# Mutating a minibinder against a bacterial methyltransferase

The starting design was a 63-residue minibinder, built from beta strands and modelled against a bacterial class I SAM-dependent methyltransferase. Every structure and outcome here came from computer prediction, and none was measured in a laboratory.

Target sequence: MKTLRLGRTFDMVLIHDAIMYMTSQDDLRQAIETAFAHCKPGGAALFMPDVIRETFVSLTAHGGHDSTGGDGRAIRYIEWTFDPKPGDTTYTVDFAYLLREKNGPVRVVHDTHVFGIFLRETWLRLLREAGFEPRAVADPWGREVFVCKKDHQRRAQL

Starting design: RRYRFELNLELDAFDLRLTLTIDEDDGTVELEVTASNGPAQVLPVEDGDGHPLIILIDLVRRD

The two are predicted to dock like this:
Amino acid sequence: MKTLRLGRTFDMVLIHDAIMYMTSQDDLRQAIETAFAHCKPGGAALFMPDVIRETFVSLTAHGGHDSTGGDGRAIRYIEWTFDPKPGDTTYTVDFAYLLREKNGPVRVVHDTHVFGIFLRETWLRLLREAGFEPRAVADPWGREVFVCKKDHQRRAQL
Amino acid sequence: RRYRFELNLELDAFDLRLTLTIDEDDGTVELEVTASNGPAQVLPVEDGDGHPLIILIDLVRRD
């Protein structure tokens, strides 16, 4: 996404969970610049990070379900969100799954993801530097959404 | 878990209502766009694994 160029512009550009993979400020800047390059003058962009530094909360979630066919298959999982180094631009999500097979033992699978996280101030600065007019809006769950406008008279900045 | 987020935007001569339905379990986003002056065309651009990297939206302008 940092280097994508389609050779045209659009009325609106939206980036949702893919933005979480930008783990450095330079990566985030490049992704924002990609969105700007595809946005028409007078258009909008929407950025929906799952979390920013100001809203980050360590949490443990769990879930799972059973097979509806009664075959004894089931899954249970834990999702553990934490930040081992609060001063950097990353946080960690550990997934642990319990997989029950019919007539078999439970098998454990683990997976770890590292995602990017930035201050609201960093988001707003990078958005403005790219040429957007940003504002932060809270969704119903308290997540920050960055709503950006591109001036009608603006052209792509190089 | 699924949740909805509604956002209203004014773009040029269009009043837009965006309704996003997000599935927390697999991260899928369903986007519905209602525009005052015509329909919207939605173009998701995906990675090699089929996950959307960026969603591009054009408004269909009718005179």
């Amino acid at each position: 996404m940092k280097t994508l160029r389609l050779g045209r512009t659009f009325d609106m550009v939206l980036i949702h969970d893919a933005i979480m993979y930008m783990t450095s400020q330079d990566d985030l800047r490049q992704a924002i610049e990609t969105a700007f390059a595809h946005c028409k003058p007078g258009g909008a962009a929407l950025f929906m990070p799952d979390v920013i530094r100001e809203t980050f909360v360590s949490l443990t979630a769990h879930g799972g379900h059973d097979s509806t066919g009664g075959d004894g298959r089931a899954i249970r999982y834990i999702e553990w969100t934490f930040d081992p180094k609060p001063g950097d631009t990353t946080y960690t999500v550990d997934f642990a799954y319990l997989l029950r097979e019919k007539n078999g033992p439970v098998r454990v699978v683990h997976d770890t993801h590292v995602f990017g996280i930035f201050l609201r101030e960093t988001w707003l600065r990078l958005l403005r530097e790219a040429g957007f007019e940003p504002r932060a809006v809270a969704d119903p769950w308290g997540r920050e959404v960055f709503v950006c406008k591109k001036d009608h008279q603006r052209r792509a900045q190089l | 878990r699924r949740y909805r987020f509604e956002l209203n935007l004014e773009l040029d001569a269009f009043d837009l209502r965006l309704t996003l339905t997000i599935d927390e379990d697999d991260g899928t986003v369903e986007l519905e766009v209602t525009a005052s002056n015509g329909p919207a065309q939605v173009l998701p651009v995906e990675d090699g694994d089929g996950h959307p990297l960026i969603i591009l939206i054009d408004l269909v302008r009718r005179d």

The binder's fifth strand lay alongside a target strand, with I55 and I57 making backbone hydrogen bonds to the target's D11, M12 and L14. Binder side chains I54 and L56 packed against the target's V13, while the first and second strands covered the target's M12, L46, M48 and W141. Salt bridges joined binder E24 to target R143, binder D58 to target R8 and K40, and binder R61 to target D11.

Each variant was compared with the baseline, meaning the best design up to that point. Mutations always refer to the binder.

## D58Q

On this prediction, D58Q made no real difference to binding. The fifth-strand aspartate had formed salt bridges with the target's R8 and K40, but also sat near the like-charged target D11. Neutral glutamine gave up the bridges and hydrogen-bonded to that D11, so lost attraction may have been offset by relieved repulsion. The baseline was unchanged.

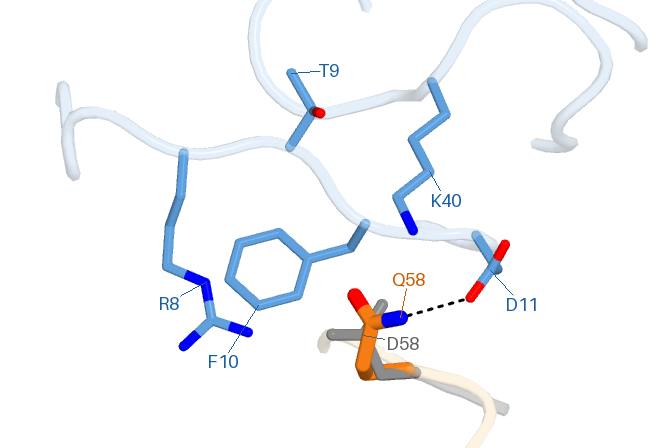
D58Q beside target R8, F10, D11 and K40, with the old side chain gray, the new one orange and the target's residues blue. The close-ups each come from a single predicted structure, whose polar contacts are dashed; the discussion ignores those that don't recur across predictions.

## I55V

With I55V, predicted binding stayed where it was. Valine kept both the backbone pairing and the packing with the target's L14. Both residues are beta-branched and suit a strand, and isoleucine's extra carbon apparently added little. The mutation was not kept.

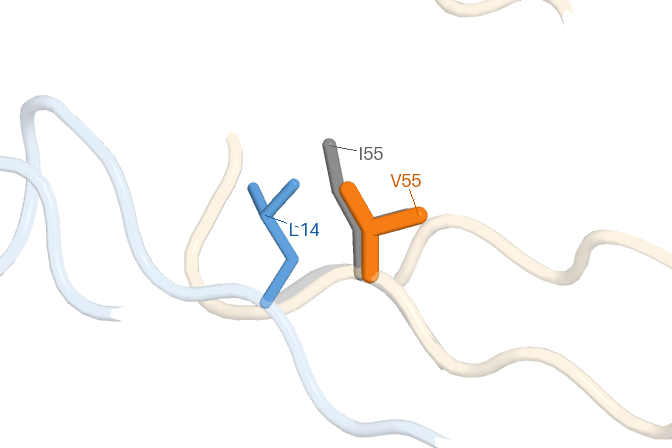
I55V beside target L14.

## R1P, L11M, E24L and L43A

Swapping in R1P, L11M, E24L and L43A gave a weaker predicted binder, and the baseline stood. The model could not place this variant reliably, leaving only the old contacts as clues. R1 had no steady partner, but L11 had rested on the target's G43 and A44, and L43 on its F10. E24L also removed the charge that paired with target R143. Any of the changes could have contributed.

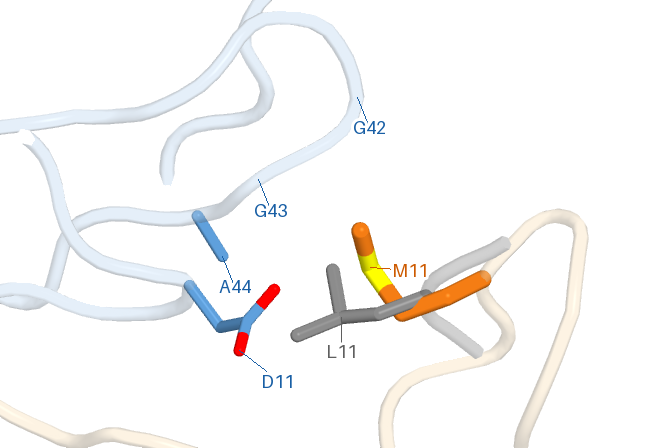
L11M near target D11, G42, G43 and A44, with the variant laid onto the earlier design's pose.

## D12Y and L53F

D12Y with L53F: no appreciable change in computed binding. Both original residues had only grazed the target. In its loop, Y12 hydrogen-bonded to the target's D11 and packed on its G42, while fifth-strand F53 reached the target's M1 and L4. The contacts do not explain why this added packing brought no gain, and neither mutation was retained.

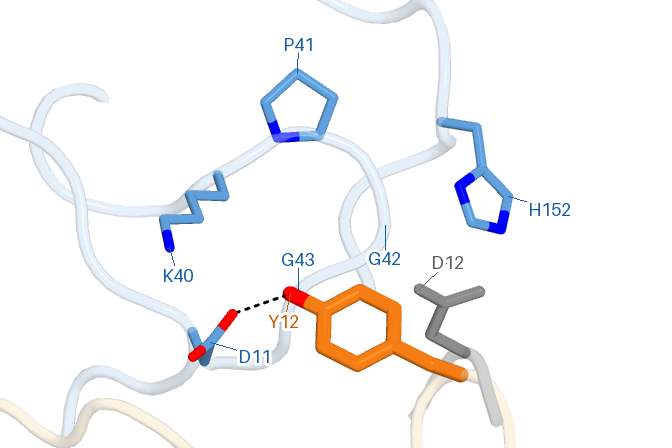
D12Y near target D11, G42 and H152.

## Y3R, F5Y, L11V and L56F

Y3R, F5Y, L11V and L56F together left predicted binding about the same. F56 extended leucine's packing on the target's F10 and V13 to its L4, L6 and H38. On the first strand, R3 still lay on target W141 but brought positive charge near target R143. Y5 hydrogen-bonded to target D139 while losing target P140 and V145, and V11 shifted from the target's G43 and A44 to its D11. Gains and losses may have cancelled, and the set was dropped.

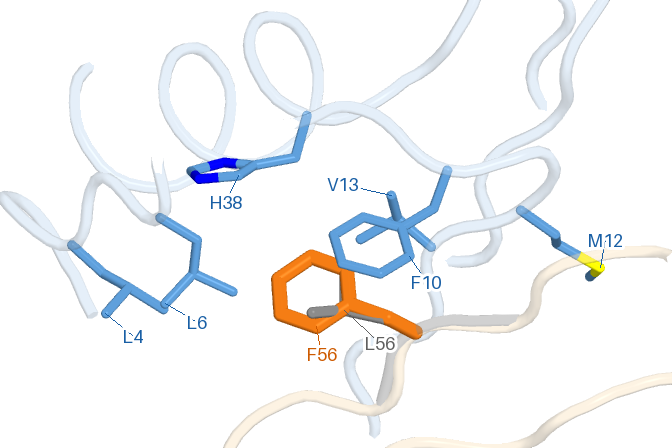
L56F among target L4, L6, F10, V13 and H38.

## R1W, L18F, I22L and D58Y

When it came to R1W, L18F, I22L and D58Y, predicted binding got far worse, with no dependable binding position. L18 and I22, on the second strand, had packed on the target's M12 and H16. Since neutral glutamine was tolerated at 58, charge loss alone seemed an unlikely cause. Aromatic bulk at 18 or 58 may have crowded the interface. The variant was discarded.

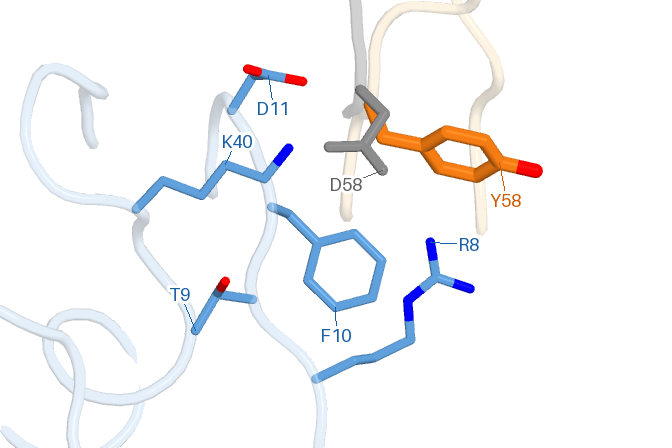
D58Y near target R8, F10, D11 and K40.

## G27W, I54F, I57L and R61F

With G27W, I54F, I57L and R61F swapped in, the design ended up a weaker binder in the model, which found no trustworthy placement for it. Large rings replaced G27, at the fringe of the target's H16 and D17, and I54, against its V13 and I15. Position 57 lost beta-branching within the paired strand, and R61F removed the salt bridge to target D11. These effects could not be separated, and none of the mutations was kept.

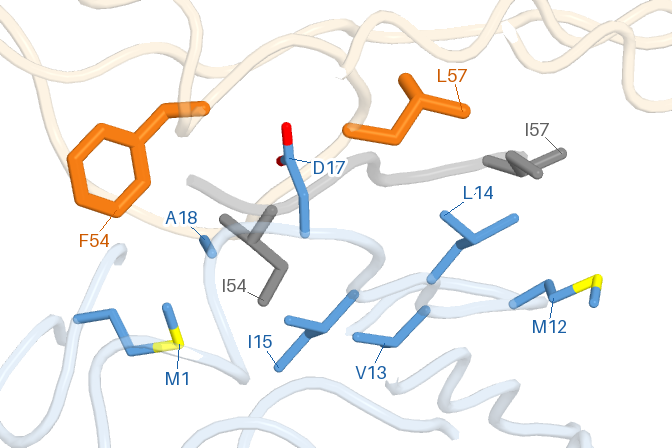
I54F and I57L near target M12, V13, L14 and I15, with the variant laid onto the earlier design's pose.

## F5I, L11H, I57N and D58K

F5I, L11H, I57N and D58K: a far worse predicted binder, with its position on the target unresolved. F5 had covered the target's M48, D139, P140 and V145, a broad patch for isoleucine to fill. Polar residues replaced L11 and I57, the latter against target M12, and lysine put positive charge where the target's R8 and K40 had met an acid. Each was a plausible liability, and the baseline held.

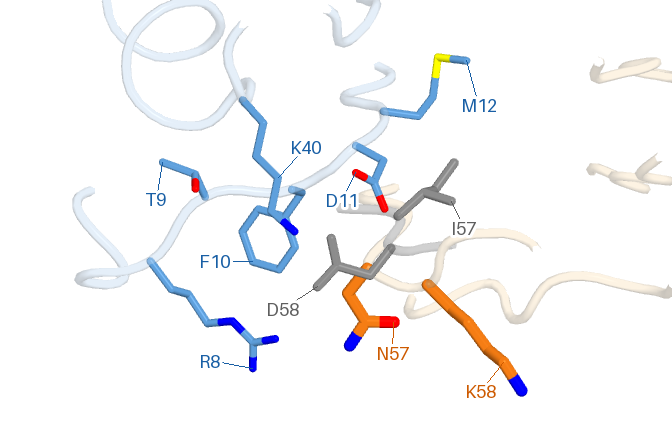
D58K and I57N near target R8, D11, M12 and K40.

## D58E

On this prediction, D58E left binding essentially unchanged. The longer glutamate kept the salt bridge to the target's R8 and avoided its D11, but lost its K40 and F10. Binder R61 also lost its bridge to target D11. This looked like an even trade, and the baseline kept aspartate.

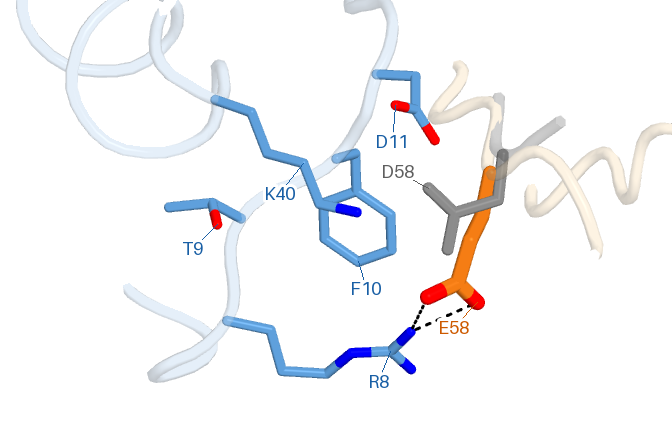
D58E beside target R8, F10, D11 and K40.

## L31I

As for L31I, modelled binding stayed about level. This third-strand leucine had no steady target contact, and isoleucine only brushed the target's L14. Elsewhere, binder L11 reached target K149 and binder H51 hydrogen-bonded to target D17, with no evident benefit. The mutation was set aside.

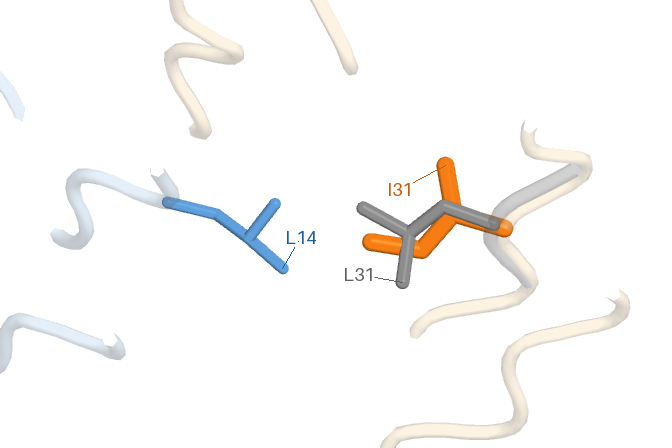
L31I near target L14.

## Y3K, L7R, I57A and R61M

Introducing Y3K, L7R, I57A and R61M produced a weaker predicted binder that could not be positioned with confidence. Charged side chains replaced first-strand residues that had packed on the target's W141 and L46. Alanine offered less surface to target M12, and methionine could not form a salt bridge with target D11. Lost hydrophobic packing was a likely contributor, and the baseline remained.

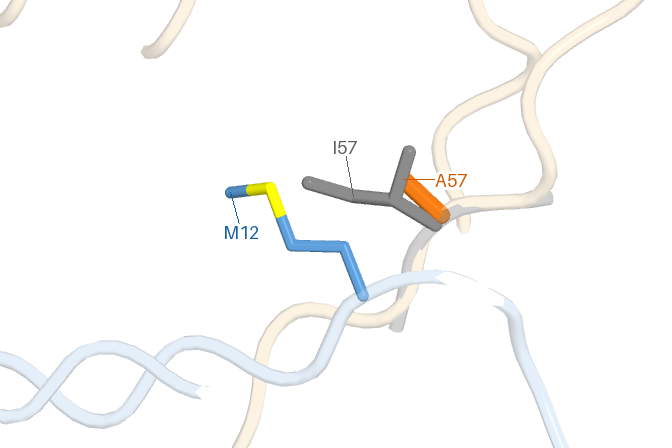
I57A beside target M12.

## R1K, Y3N, L11F and L59K

R1K, Y3N, L11F and L59K: a worse binder by prediction, again without a reliable placement. R1K was a conservative change away from the contacts, whereas Y3N removed the ring lying on target W141. F11 may have been too large for the spot over the target's G43 and A44. Lysine at 59 might have complemented the neighboring target D11, but the combination showed no benefit and was not kept.

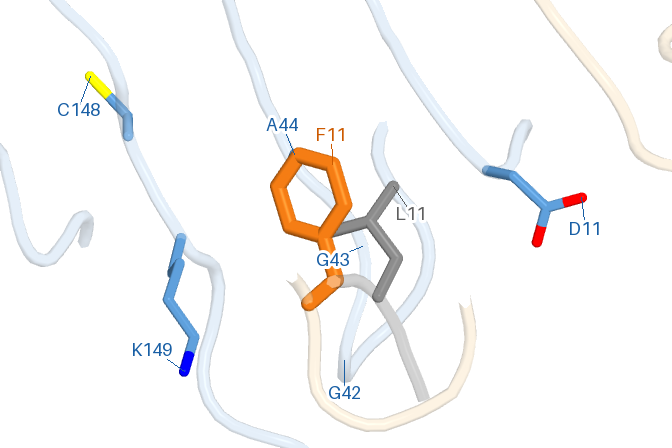
L11F near target D11, G43, A44 and K149.

## D12E, D26R, L56F and I57V

On this prediction, D12E, D26R, L56F and I57V made binding stronger, and the variant became the baseline. E12 reached far enough to hydrogen-bond to the target's H152, while loop residue R26 made no steady contact. F56 added the target's L6 and H38 to leucine's partners, and V57 preserved the backbone pairing and the packing on target M12. Binder L16 replaced binder L9 against that methionine.

A ring filling a largely hydrophobic patch was an appealing explanation. However, L56F had also appeared in a neutral combination, and no variant tested it alone.

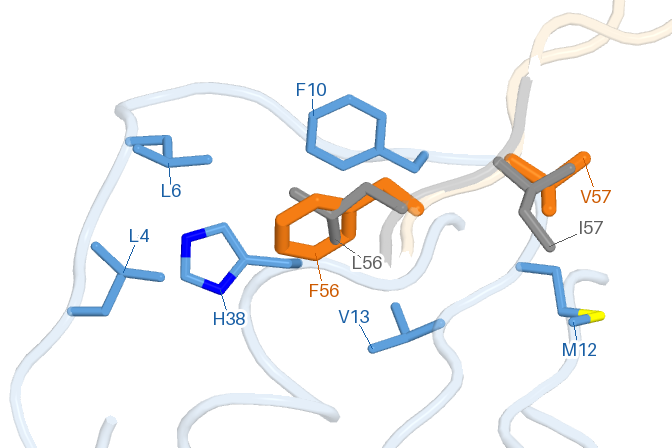
L56F and I57V near target L6, F10, M12, V13 and H38.

## L7F and L43A

With L7F and L43A, predicted binding got far worse than the new baseline, and no convincing complex emerged. The leucines had packed on the target's L46 and F10, respectively. Phenylalanine may have overfilled the first site while alanine left a gap at the second. L43A had now featured in two weaker variants, though never alone. Both leucines stayed.

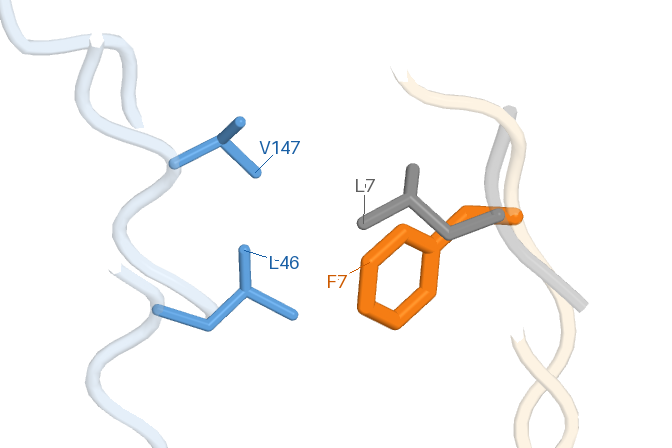
L7F near target L46 and V147.

## F5V, F56R, V57M and D58E

Swapping in F5V, F56R, V57M and D58E left a much weaker predicted binder with an uncertain position, and it was discarded. D58E had been harmless earlier, so the others seemed likelier causes. Valine shrank the cover over the target's M48 and V145, arginine brought charge into the patch around its L6, F10 and V13, and methionine removed beta-branching from the paired strand.

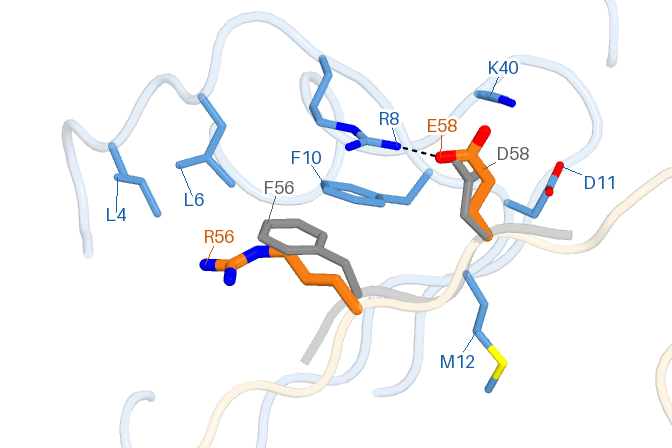
D58E and F56R near target L6, R8, F10, D11 and K40.

## V29L and D58E

V29L with D58E: a better predicted binder, and both were carried forward. On the third strand, leucine kept valine's contact with the target's H16 and extended to its M48. E58 again retained the bridge to target R8 while avoiding target D11, and binder F14 gained packing on that aspartate. Because D58E alone had been neutral, V29L was the likelier source of the gain, although that test used an earlier baseline.

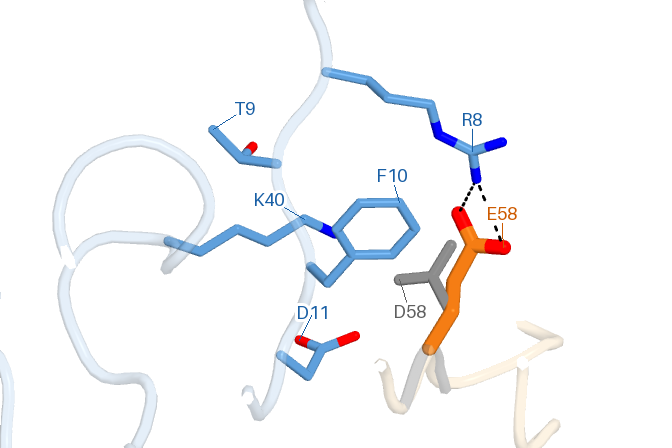
D58E beside target R8, F10, D11 and K40.

## L7K, E10Q, L11K and L59Y

On this prediction, L7K, E10Q, L11K and L59Y made binding far weaker, and the model could not settle on a placement. Lysines replaced leucines that had packed on the target's L46 and on its G43, A44 and K149. E10Q also removed an acid near that target lysine, although its hydrogen bond had involved the backbone, and L59Y added bulk against target D11. Burying positive charge was a plausible cost. The baseline was retained.

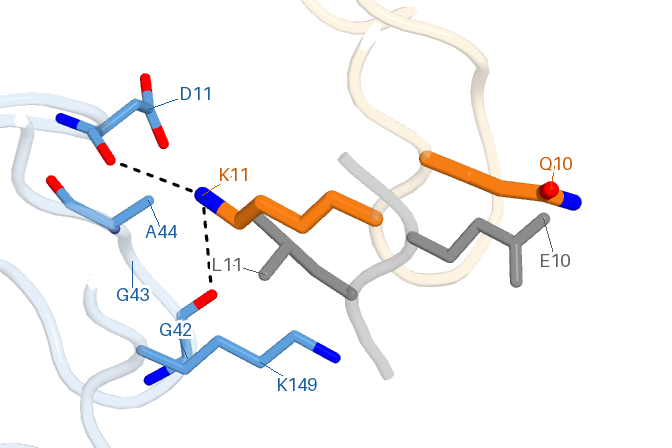
L11K and E10Q near target G43, A44 and K149.

## I54A

When it came to I54A, predicted binding got better, and this became the baseline. Isoleucine had packed on the target's V13 and I15. Alanine gave up both and touched the target's M1, while binder F56 gained target L4. As a lone mutation, it earned the credit. The smaller side chain may have let the target's N-terminal residues settle closer to the paired strand.

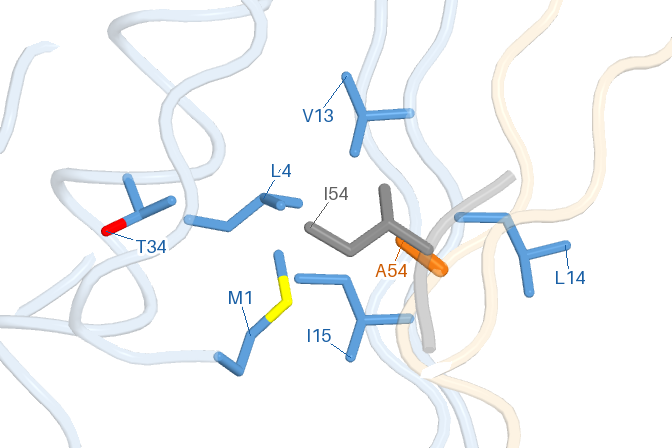
I54A near target M1, L4, V13 and I15.

## What this target wants from a binder

The best design carried D12E, D26R, V29L, I54A, L56F, I57V and D58E. It was predicted to bind far better than the start, with a confidently modelled interface.

Final design: RRYRFELNLELEAFDLRLTLTIDEDRGTLELEVTASNGPAQVLPVEDGDGHPLAIFVELVRRD

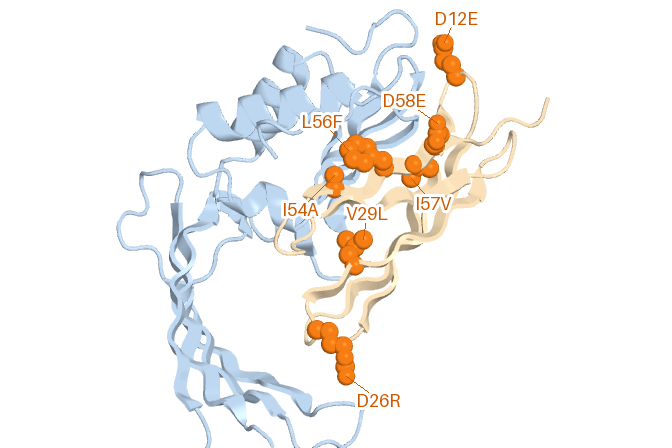
The final complex, with the target pale blue, the binder pale orange and the side chains that differ from the start as orange spheres.

The predictions favored a binder strand paired with the target's D11 to L14, with beta-branched isoleucine or valine at 55 and 57. Position 54 did best with a small side chain, and 56 suited phenylalanine against the target's L4, L6, F10, V13 and H38. Position 58 tolerated aspartate, glutamate or glutamine, with the best design pairing glutamate with target R8.

Around that strand, the predictions favored keeping aromatics at 3 and 5, by the target's W141 and V145, and leucines at 7, 11, 18 and 43, against its L46, A44, M12 and F10. Leucine at 29 usefully spanned the target's H16 and M48, and E24 supplied the salt bridge to target R143.

They disfavored variants that put positive charge at 7, 11, 56 or 58, larger rings at 7, 11, 18 or 54, or alanine at 43 or 57. Those warnings all came from combined mutations, so each remained an inference.